Designing a nanobody against a Caldithrix abyssi protein

A phenylalanine on a target helix sits at the centre of this binding site, among hydrophobic neighbours. The target is the dinitrogenase iron-molybdenum cofactor biosynthesis domain-containing protein of Caldithrix abyssi DSM 13497, or possibly one domain of it, and the binder is a nanobody. Every complex here is a model, and every binding outcome is predicted rather than measured.

Target sequence: MKVAIPVWKNRVAPLFDVCSVVKILDTNQQWAPAKTLELKRSSVGQRLSALYDAGVEVVVCNGISLFLKCCLQSRSILVFCDQDGSEKEVIRRIKDELQLINEQM

Starting nanobody: QVKLEESGGGLVQAGGSLRLSCAASGRTLSSADVGWFRQTPGKERELVAAILGPGSNTHYADSVKGRFTISRDNAKSTVYLQMNSLKPEDTAVYYCAALDDETGTEYWGPGTQVTVSS

Predicted starting complex, target first:
Amino acid sequence: MKVAIPVWKNRVAPLFDVCSVVKILDTNQQWAPAKTLELKRSSVGQRLSALYDAGVEVVVCNGISLFLKCCLQSRSILVFCDQDGSEKEVIRRIKDELQLINEQM
Amino acid sequence: QVKLEESGGGLVQAGGSLRLSCAASGRTLSSADVGWFRQTPGKERELVAAILGPGSNTHYADSVKGRFTISRDNAKSTVYLQMNSLKPEDTAVYYCAALDDETGTEYWGPGTQVTVSS
Repeated sequence: MKVAIPVWKNRVAPLFDVCSVVKILDTNQQWAPAKTLELKRSSVGQRLSALYDAGVEVVVCNGISLFLKCCLQSRSILVFCDQDGSEKEVIRRIKDELQLINEQM
Repeated sequence: QVKLEESGGGLVQAGGSLRLSCAASGRTLSSADVGWFRQTPGKERELVAAILGPGSNTHYADSVKGRFTISRDNAKSTVYLQMNSLKPEDTAVYYCAALDDETGTEYWGPGTQVTVSS
């Protein structure tokens, strides 16, 4: 799975809608970094297109508007919101949950 | 302050058409990120259609693609949802929303009821 995480200074960014950097991790490559998206000054449409084009299947974020969350969900992207902390702490918390979802598929 | 207001909802027979309108006070919608959403009782709000950014890129839920059209009239600062070939499953409260992409602030209208009878 391709997992997108908005980051700022090694932490999950506070609000997805206006974040500048999104890291994409590949769970099939032991969560290795696959791509980094630079989204500074990008519109909502450009942000969504960049995630779609990268084949993102999961978004792990802190804050996100209901507007944008619904847009992601309309493309069958799983959204794990309210994930505050360092990038590494958040990834550790989510790994077991995402592994269970993968096993149930 | 920004207020959004939907209009054009009502009762319609299956196979019929309605046009919803979304107007804002306090800002224009001419280049805004605007979407139509719907909700039935006990279910989560879902995207119906969005018109995004200055390029006016459109996006539709699979269940409405080919039947519904979102459009923008810059002269009237209004966003429309043209709903054709309506089905009873389209019955919901329809909400207009706009997103301020500088702050992430979102604005929602109070909703308009659409009821499609068989």

Residues are numbered sequentially along each chain, not by an antibody scheme. The phenylalanine is target F67, and at the start binder F37, L52, A97 and L99 lie against it. Each candidate carries a mutation in the binder and is compared with the template, meaning the best design so far.

Q: What's the predicted verdict on E102->I, in CDR3?

A: Neutral, with modelled binding about unchanged. The glutamate only grazes target V18, and isoleucine does the same. A hydrophobic side chain could suit a valine neighbour, but the contact seems too slight to matter. The starting design remains the template.

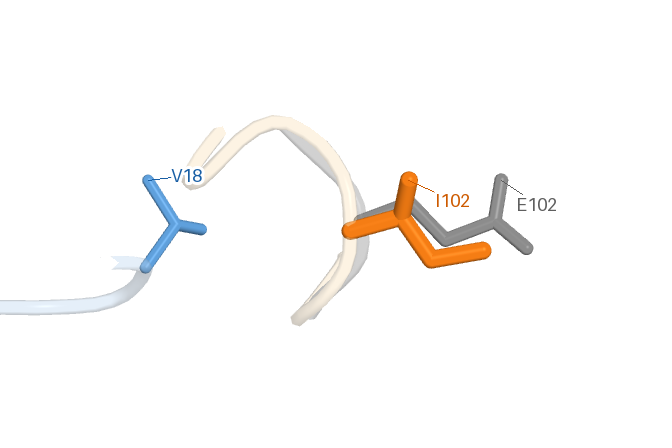
E102->I beside target V18, with the old side chain in gray, the new one in orange and the target in blue. The close-ups each come from a single predicted structure, whose polar contacts are dashed; the description keeps to bonds found in a majority of the models.

Q: True or false: D101->S, in CDR3, would boost the binder's predicted affinity.

A: True, predicted affinity goes up. The aspartate brushes target V18, S43 and V44, while serine brushes D17, V18 and V44. Such light contacts do not explain the gain alone. One possibility is that a small, neutral side chain is more comfortable than a negative charge near the valines and the acidic D17. This candidate becomes the template.

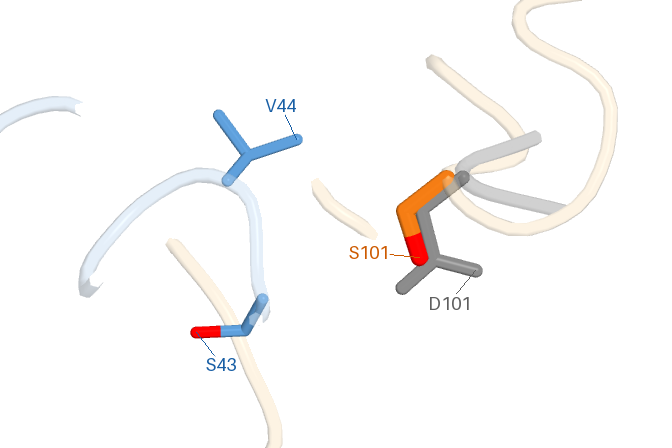
D101->S with target S43 and V44.

Q: Is S31->E, in CDR1, expected to improve, impair or maintain binding?

A: It likely maintains it. Neither serine nor glutamate has a lasting contact with the target, so the added charge probably just meets water. The template keeps S31.

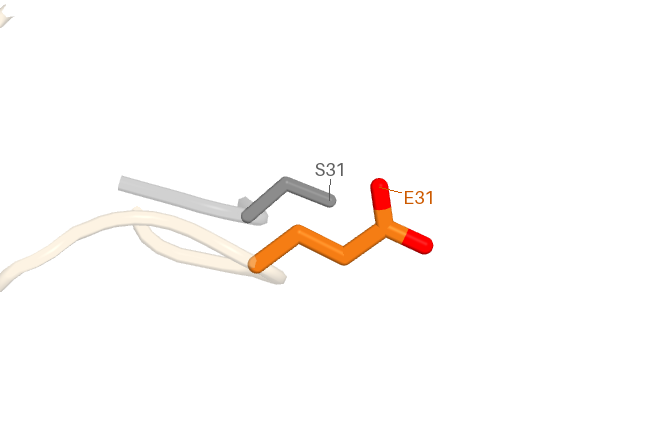
S31->E, with no target residue near enough to draw.

Q: Give a verdict on T105->Q, in CDR3: tighter, looser or the same predicted binding?

A: About the same. Threonine does not engage the target, and the longer glutamine finds no partner either. Exchanging one polar side chain for another here appears to leave the interface alone, and T105 stays.

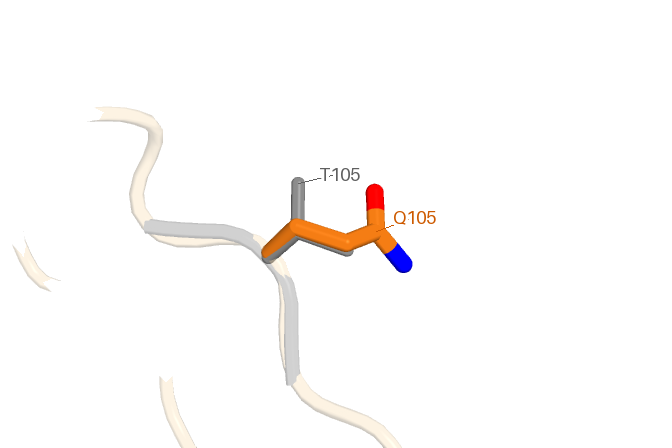
T105->Q, with no target residue in drawing range.

Q: What do the models make of G35->N, in CDR1?

A: It is strongly unfavourable, with much weaker predicted binding. The glycine lightly touches target F67, whereas the asparagine variant cannot be placed on the target with confidence. Glycine has no side chain, so it may be leaving room that the aromatic ring needs. The mutation is dropped.

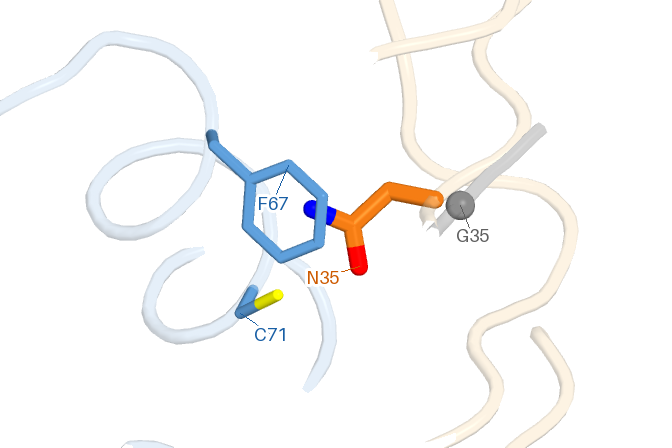
G35->N laid onto the earlier design's pose, with target F67 and C71.

Q: True or false: D33->N, in CDR1, would raise the computed affinity.

A: True, the computed affinity rises. Both side chains rest against target V44, so no new contact accounts for the change. Asparagine keeps nearly the shape of aspartate without its charge, which plausibly lowers the cost of shedding water beside a hydrophobic residue. The template now carries D101->S + D33->N.

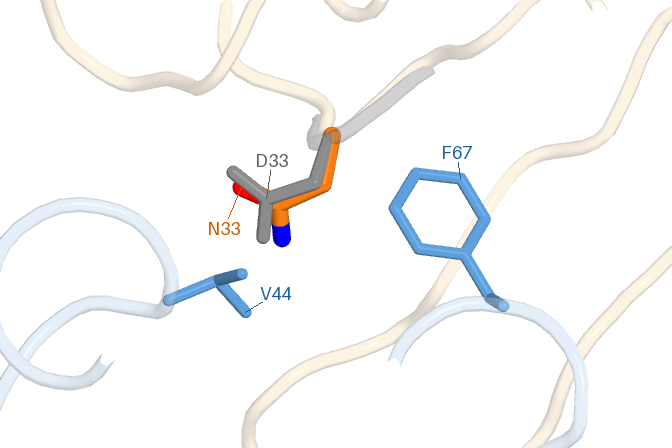
D33->N with target V44 and F67.

Q: Estimate whether L99->F, in CDR3, improves, impairs or maintains modelled binding.

A: It likely impairs it severely. In the current template, the leucine sits against target F67 and L68. Phenylalanine keeps both and also reaches D17, V44 and S65. Touching more of the target need not mean fitting it better, and the rigid ring may crowd a space suited to leucine. L99 stays.

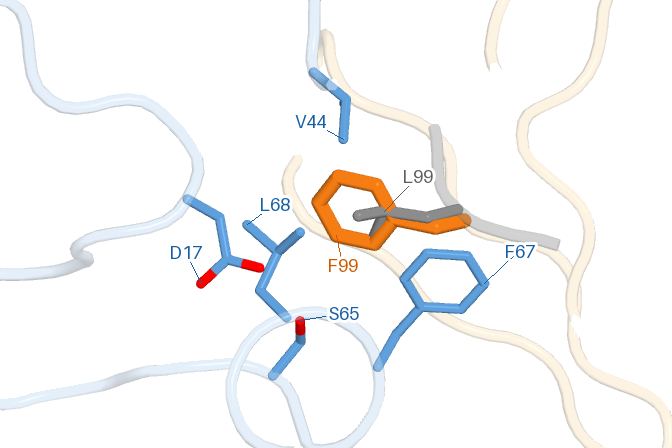
L99->F among target D17, V44, S65, F67 and L68.

Q: Does S56->G, in CDR2, give tighter, looser or the same predicted binding?

A: Much the same. The serine has no stable contact with the target, and neither does glycine. Losing the hydroxyl and loosening the backbone appear to matter little here. The template is unchanged.

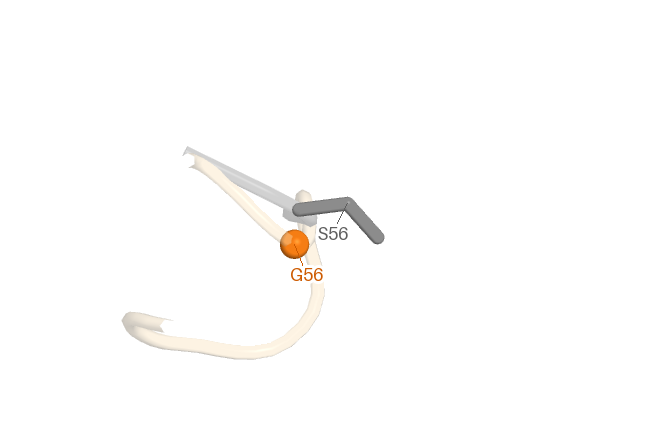
S56->G, with no target residue close enough to show.

Q: What's the predicted verdict on L99->R, in CDR3?

A: Very unfavourable, with far weaker binding expected. Leucine nestles against target F67 and L68, but with arginine the models give no reliable binding arrangement. A long, charged side chain is probably a poor match for this hydrophobic spot, even with target D17 nearby. The template keeps its leucine.

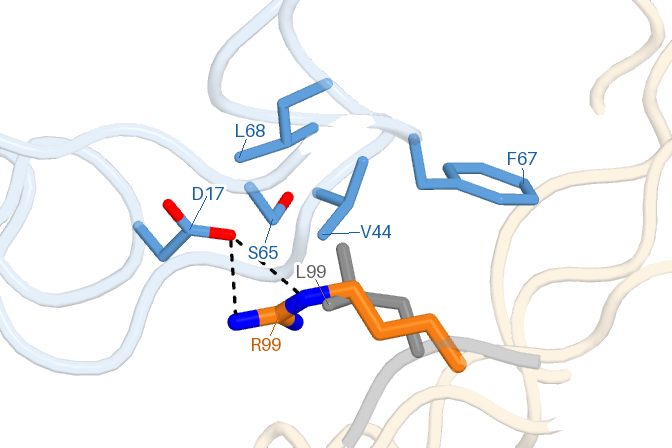
L99->R with target D17, V44, S65, F67 and L68.

Q: True or false: G104->L, in CDR3, would strengthen predicted binding.

A: False; predicted affinity falls sharply. The glycine skims target L15, D17, V18 and S65. Leucine settles against V18 alone, and elsewhere binder N33 picks up F67. The loop may need glycine's small size or backbone freedom to lie close to the target, and a new hydrophobic contact does not compensate. G104 is retained.

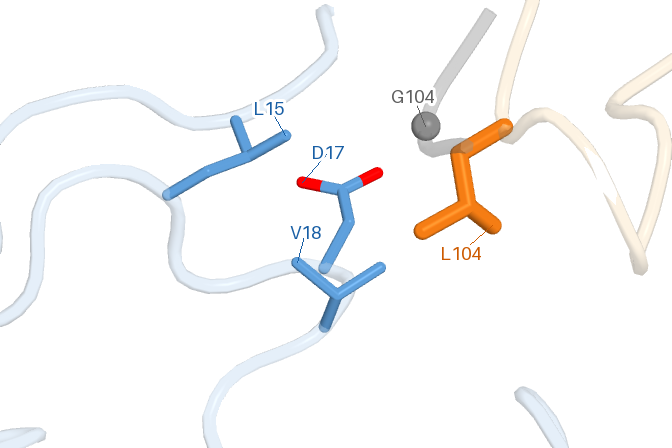
G104->L with target L15, D17 and V18.

Q: Would L99->W, in CDR3, be expected to improve, impair or maintain binding?

A: It likely impairs it greatly. In place of leucine's fit against target F67 and L68, tryptophan yields no trustworthy model of the complex. As with phenylalanine, hydrophobic character is not enough, and the still larger ring system probably lacks room. The candidate is set aside.

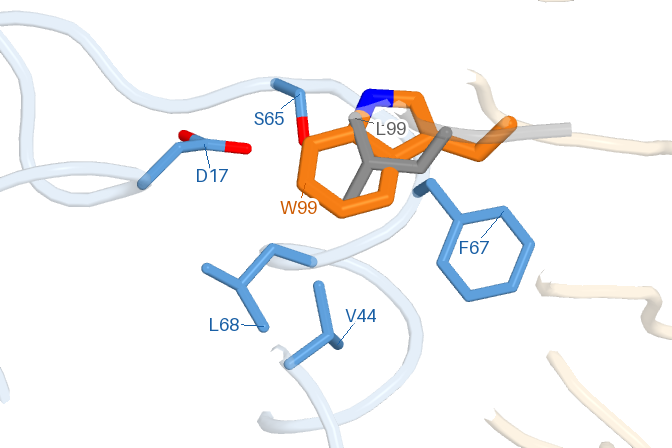
L99->W with target D17, V44, S65, F67 and L68.

Q: Give a verdict on T103->N, in CDR3: tighter, looser or the same in the models?

A: Essentially the same. Threonine and asparagine both make only glancing contact with target L15 and V18. This position seems to sit at the rim of the interface, where either small polar residue will do. T103 stays.

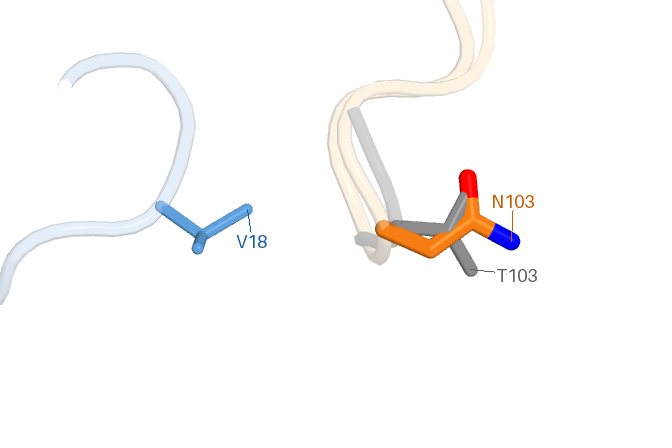
T103->N beside target V18.

Q: What's the computed verdict on N33->V, in CDR1?

A: Unfavourable, with weaker predicted binding. Valine keeps asparagine's contact with target V44 and adds F67, and its neighbours rearrange. Binder L52 leaves V44 and F67 for L48, binder A50 meets F67, and binder H59 gains a hydrogen bond to target S74.

The branched valine may displace L52 from a better position. Since asparagine outperforms both aspartate and valine in the models, removing charge seems to be only part of the story, with shape or polarity counting too. The template keeps N33.

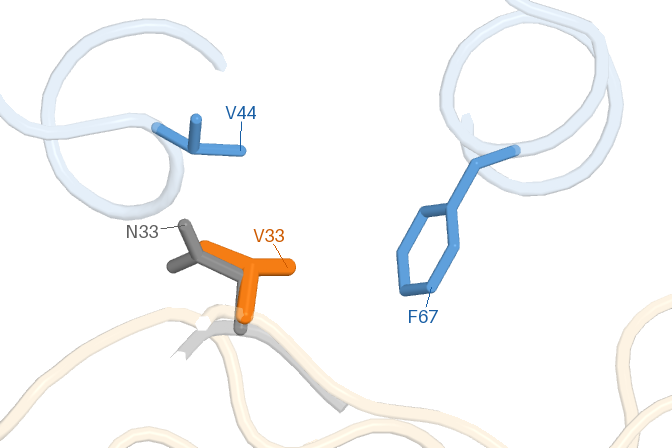
N33->V with target V44 and F67.

Q: True or false: L99->M, in CDR3, would increase the modelled affinity.

A: False; modelled affinity drops steeply. Methionine holds on to target F67 but trades L68 for V44. Elsewhere, binder H59 gains a hydrogen bond to target S74 and packing against R75, without rescuing the result. Methionine is hydrophobic and close to leucine in size, so together with the phenylalanine, arginine and tryptophan results, this suggests that leucine's compact, branched shape is what matters. L99 stays.

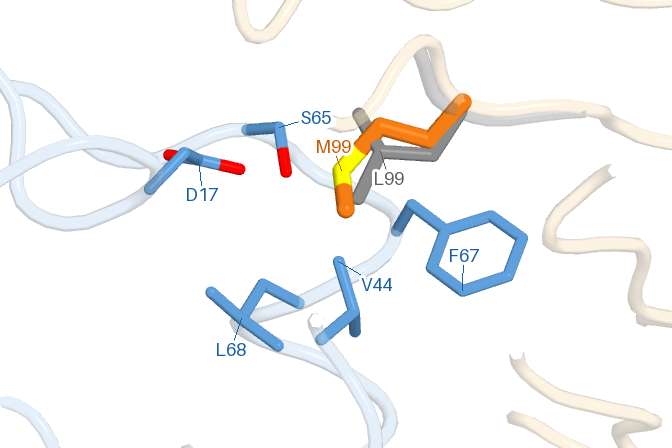
L99->M with target D17, V44, S65, F67 and L68.

Q: Estimate whether E106->Y, in CDR3, improves, impairs or maintains predicted binding.

A: It likely impairs it badly. The glutamate lies against target S65 and L66 and hydrogen bonds to the backbone of L66 and F67. With tyrosine, no dependable bound arrangement emerges.

These target residues begin a helix, where backbone NH groups lack their usual partners and welcome a carboxylate. A bulky ring with a hydroxyl probably cannot cap the helix in that way. E106 is kept.

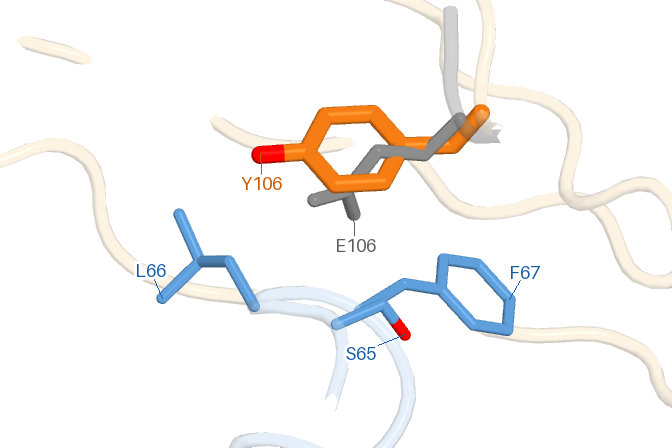
E106->Y with target S65, L66 and F67.

Q: Is binding with G35->S, in CDR1, predicted to be tighter, looser or the same?

A: Far looser. Glycine just touches target F67, and the serine variant, like the asparagine one, has no convincing placement on the target. Even a small side chain seems to be too much here, although an effect on the nanobody's own structure could also contribute. The template keeps G35.

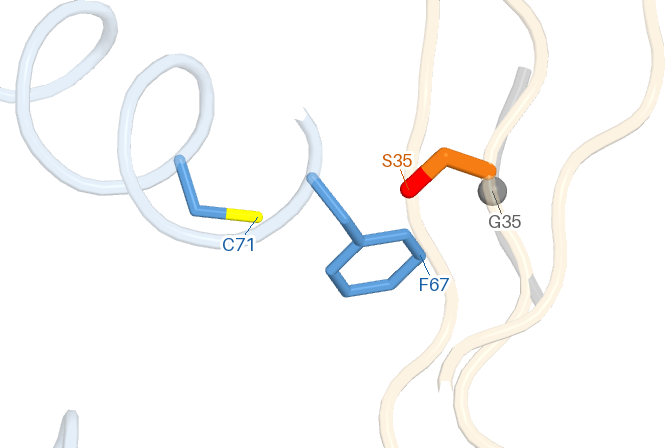
G35->S with target F67 and C71.

Q: What's the predicted verdict on H59->G, in CDR2?

A: Neutral, with computed binding about level. The histidine hydrogen bonds to target R75, and glycine gives this up without forming any persistent contact. The bond probably lies at the exposed edge of the site, where water competes and the net benefit is small. H59 stays in the template.

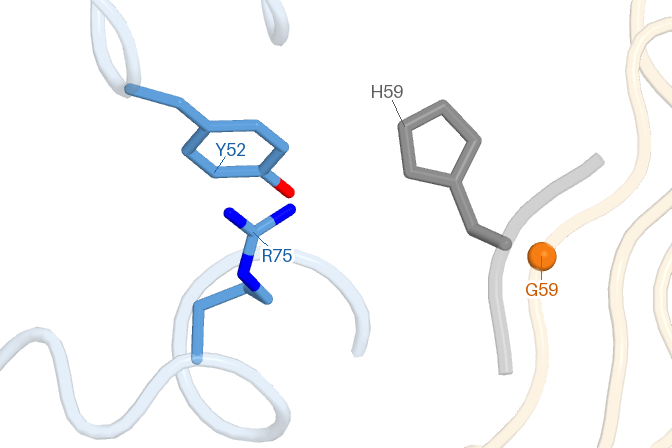
H59->G with target Y52 and R75.

Q: True or false: E106->L, in CDR3, would boost predicted affinity.

A: False; predicted affinity goes down a long way. Leucine lies against target L66 and F67 but cannot make glutamate's hydrogen bonds to their backbone, and the S65 contact disappears. The wider interface shifts too. Binder L47 loses target S74 and binder A97 loses F67, while binder A50 gains F67 and binder H59 hydrogen bonds to target Y52 and rests on C71.

Alongside the tyrosine result, this suggests that the backbone hydrogen bonds anchor the binder in a way that hydrophobic packing cannot. The mutation is discarded.

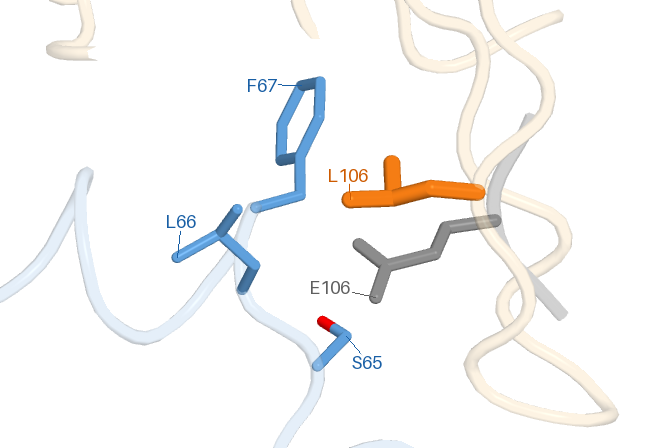
E106->L with target S65, L66 and F67.

The best design overall is the template with D33->N + D101->S. It is predicted to bind better than the starting nanobody, and its interface is modelled with confidence.

Final nanobody: QVKLEESGGGLVQAGGSLRLSCAASGRTLSSANVGWFRQTPGKERELVAAILGPGSNTHYADSVKGRFTISRDNAKSTVYLQMNSLKPEDTAVYYCAALDSETGTEYWGPGTQVTVSS

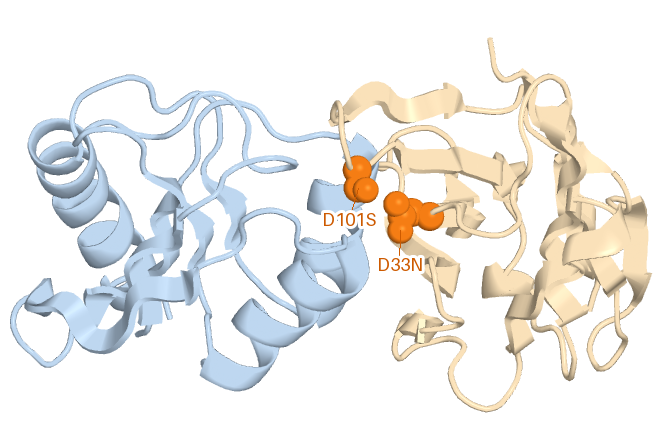
The whole final complex, with the target in pale blue, the binder in pale orange and the side chains that differ from the start as orange spheres.

The predictions favour a closely fitted hydrophobic surround for target F67, supplied by binder F37, L52, A97 and L99. Binder L47 covers target C70, C71 and S74, and binder W108 covers L66. Of these binder positions only 99 is varied, and there leucine is strongly preferred to aromatic, charged or unbranched replacements.

The models also favour glutamate at binder 106, bonding to the backbone of target L66 and F67, and glycine at binder 35 and 104, where space appears tight. Near target V44, neutral polar residues do best among those tried: asparagine at binder 33 and serine at 101. Binder positions 31, 56, 59, 102, 103 and 105 tolerate the mutations tested, with no predicted gain.

On these predictions, the things to avoid are aspartate at 33 or 101, valine at 33, side chains in place of the close-lying glycines, and trading the fit of L99 or the hydrogen bonds of E106 for extra hydrophobic contact.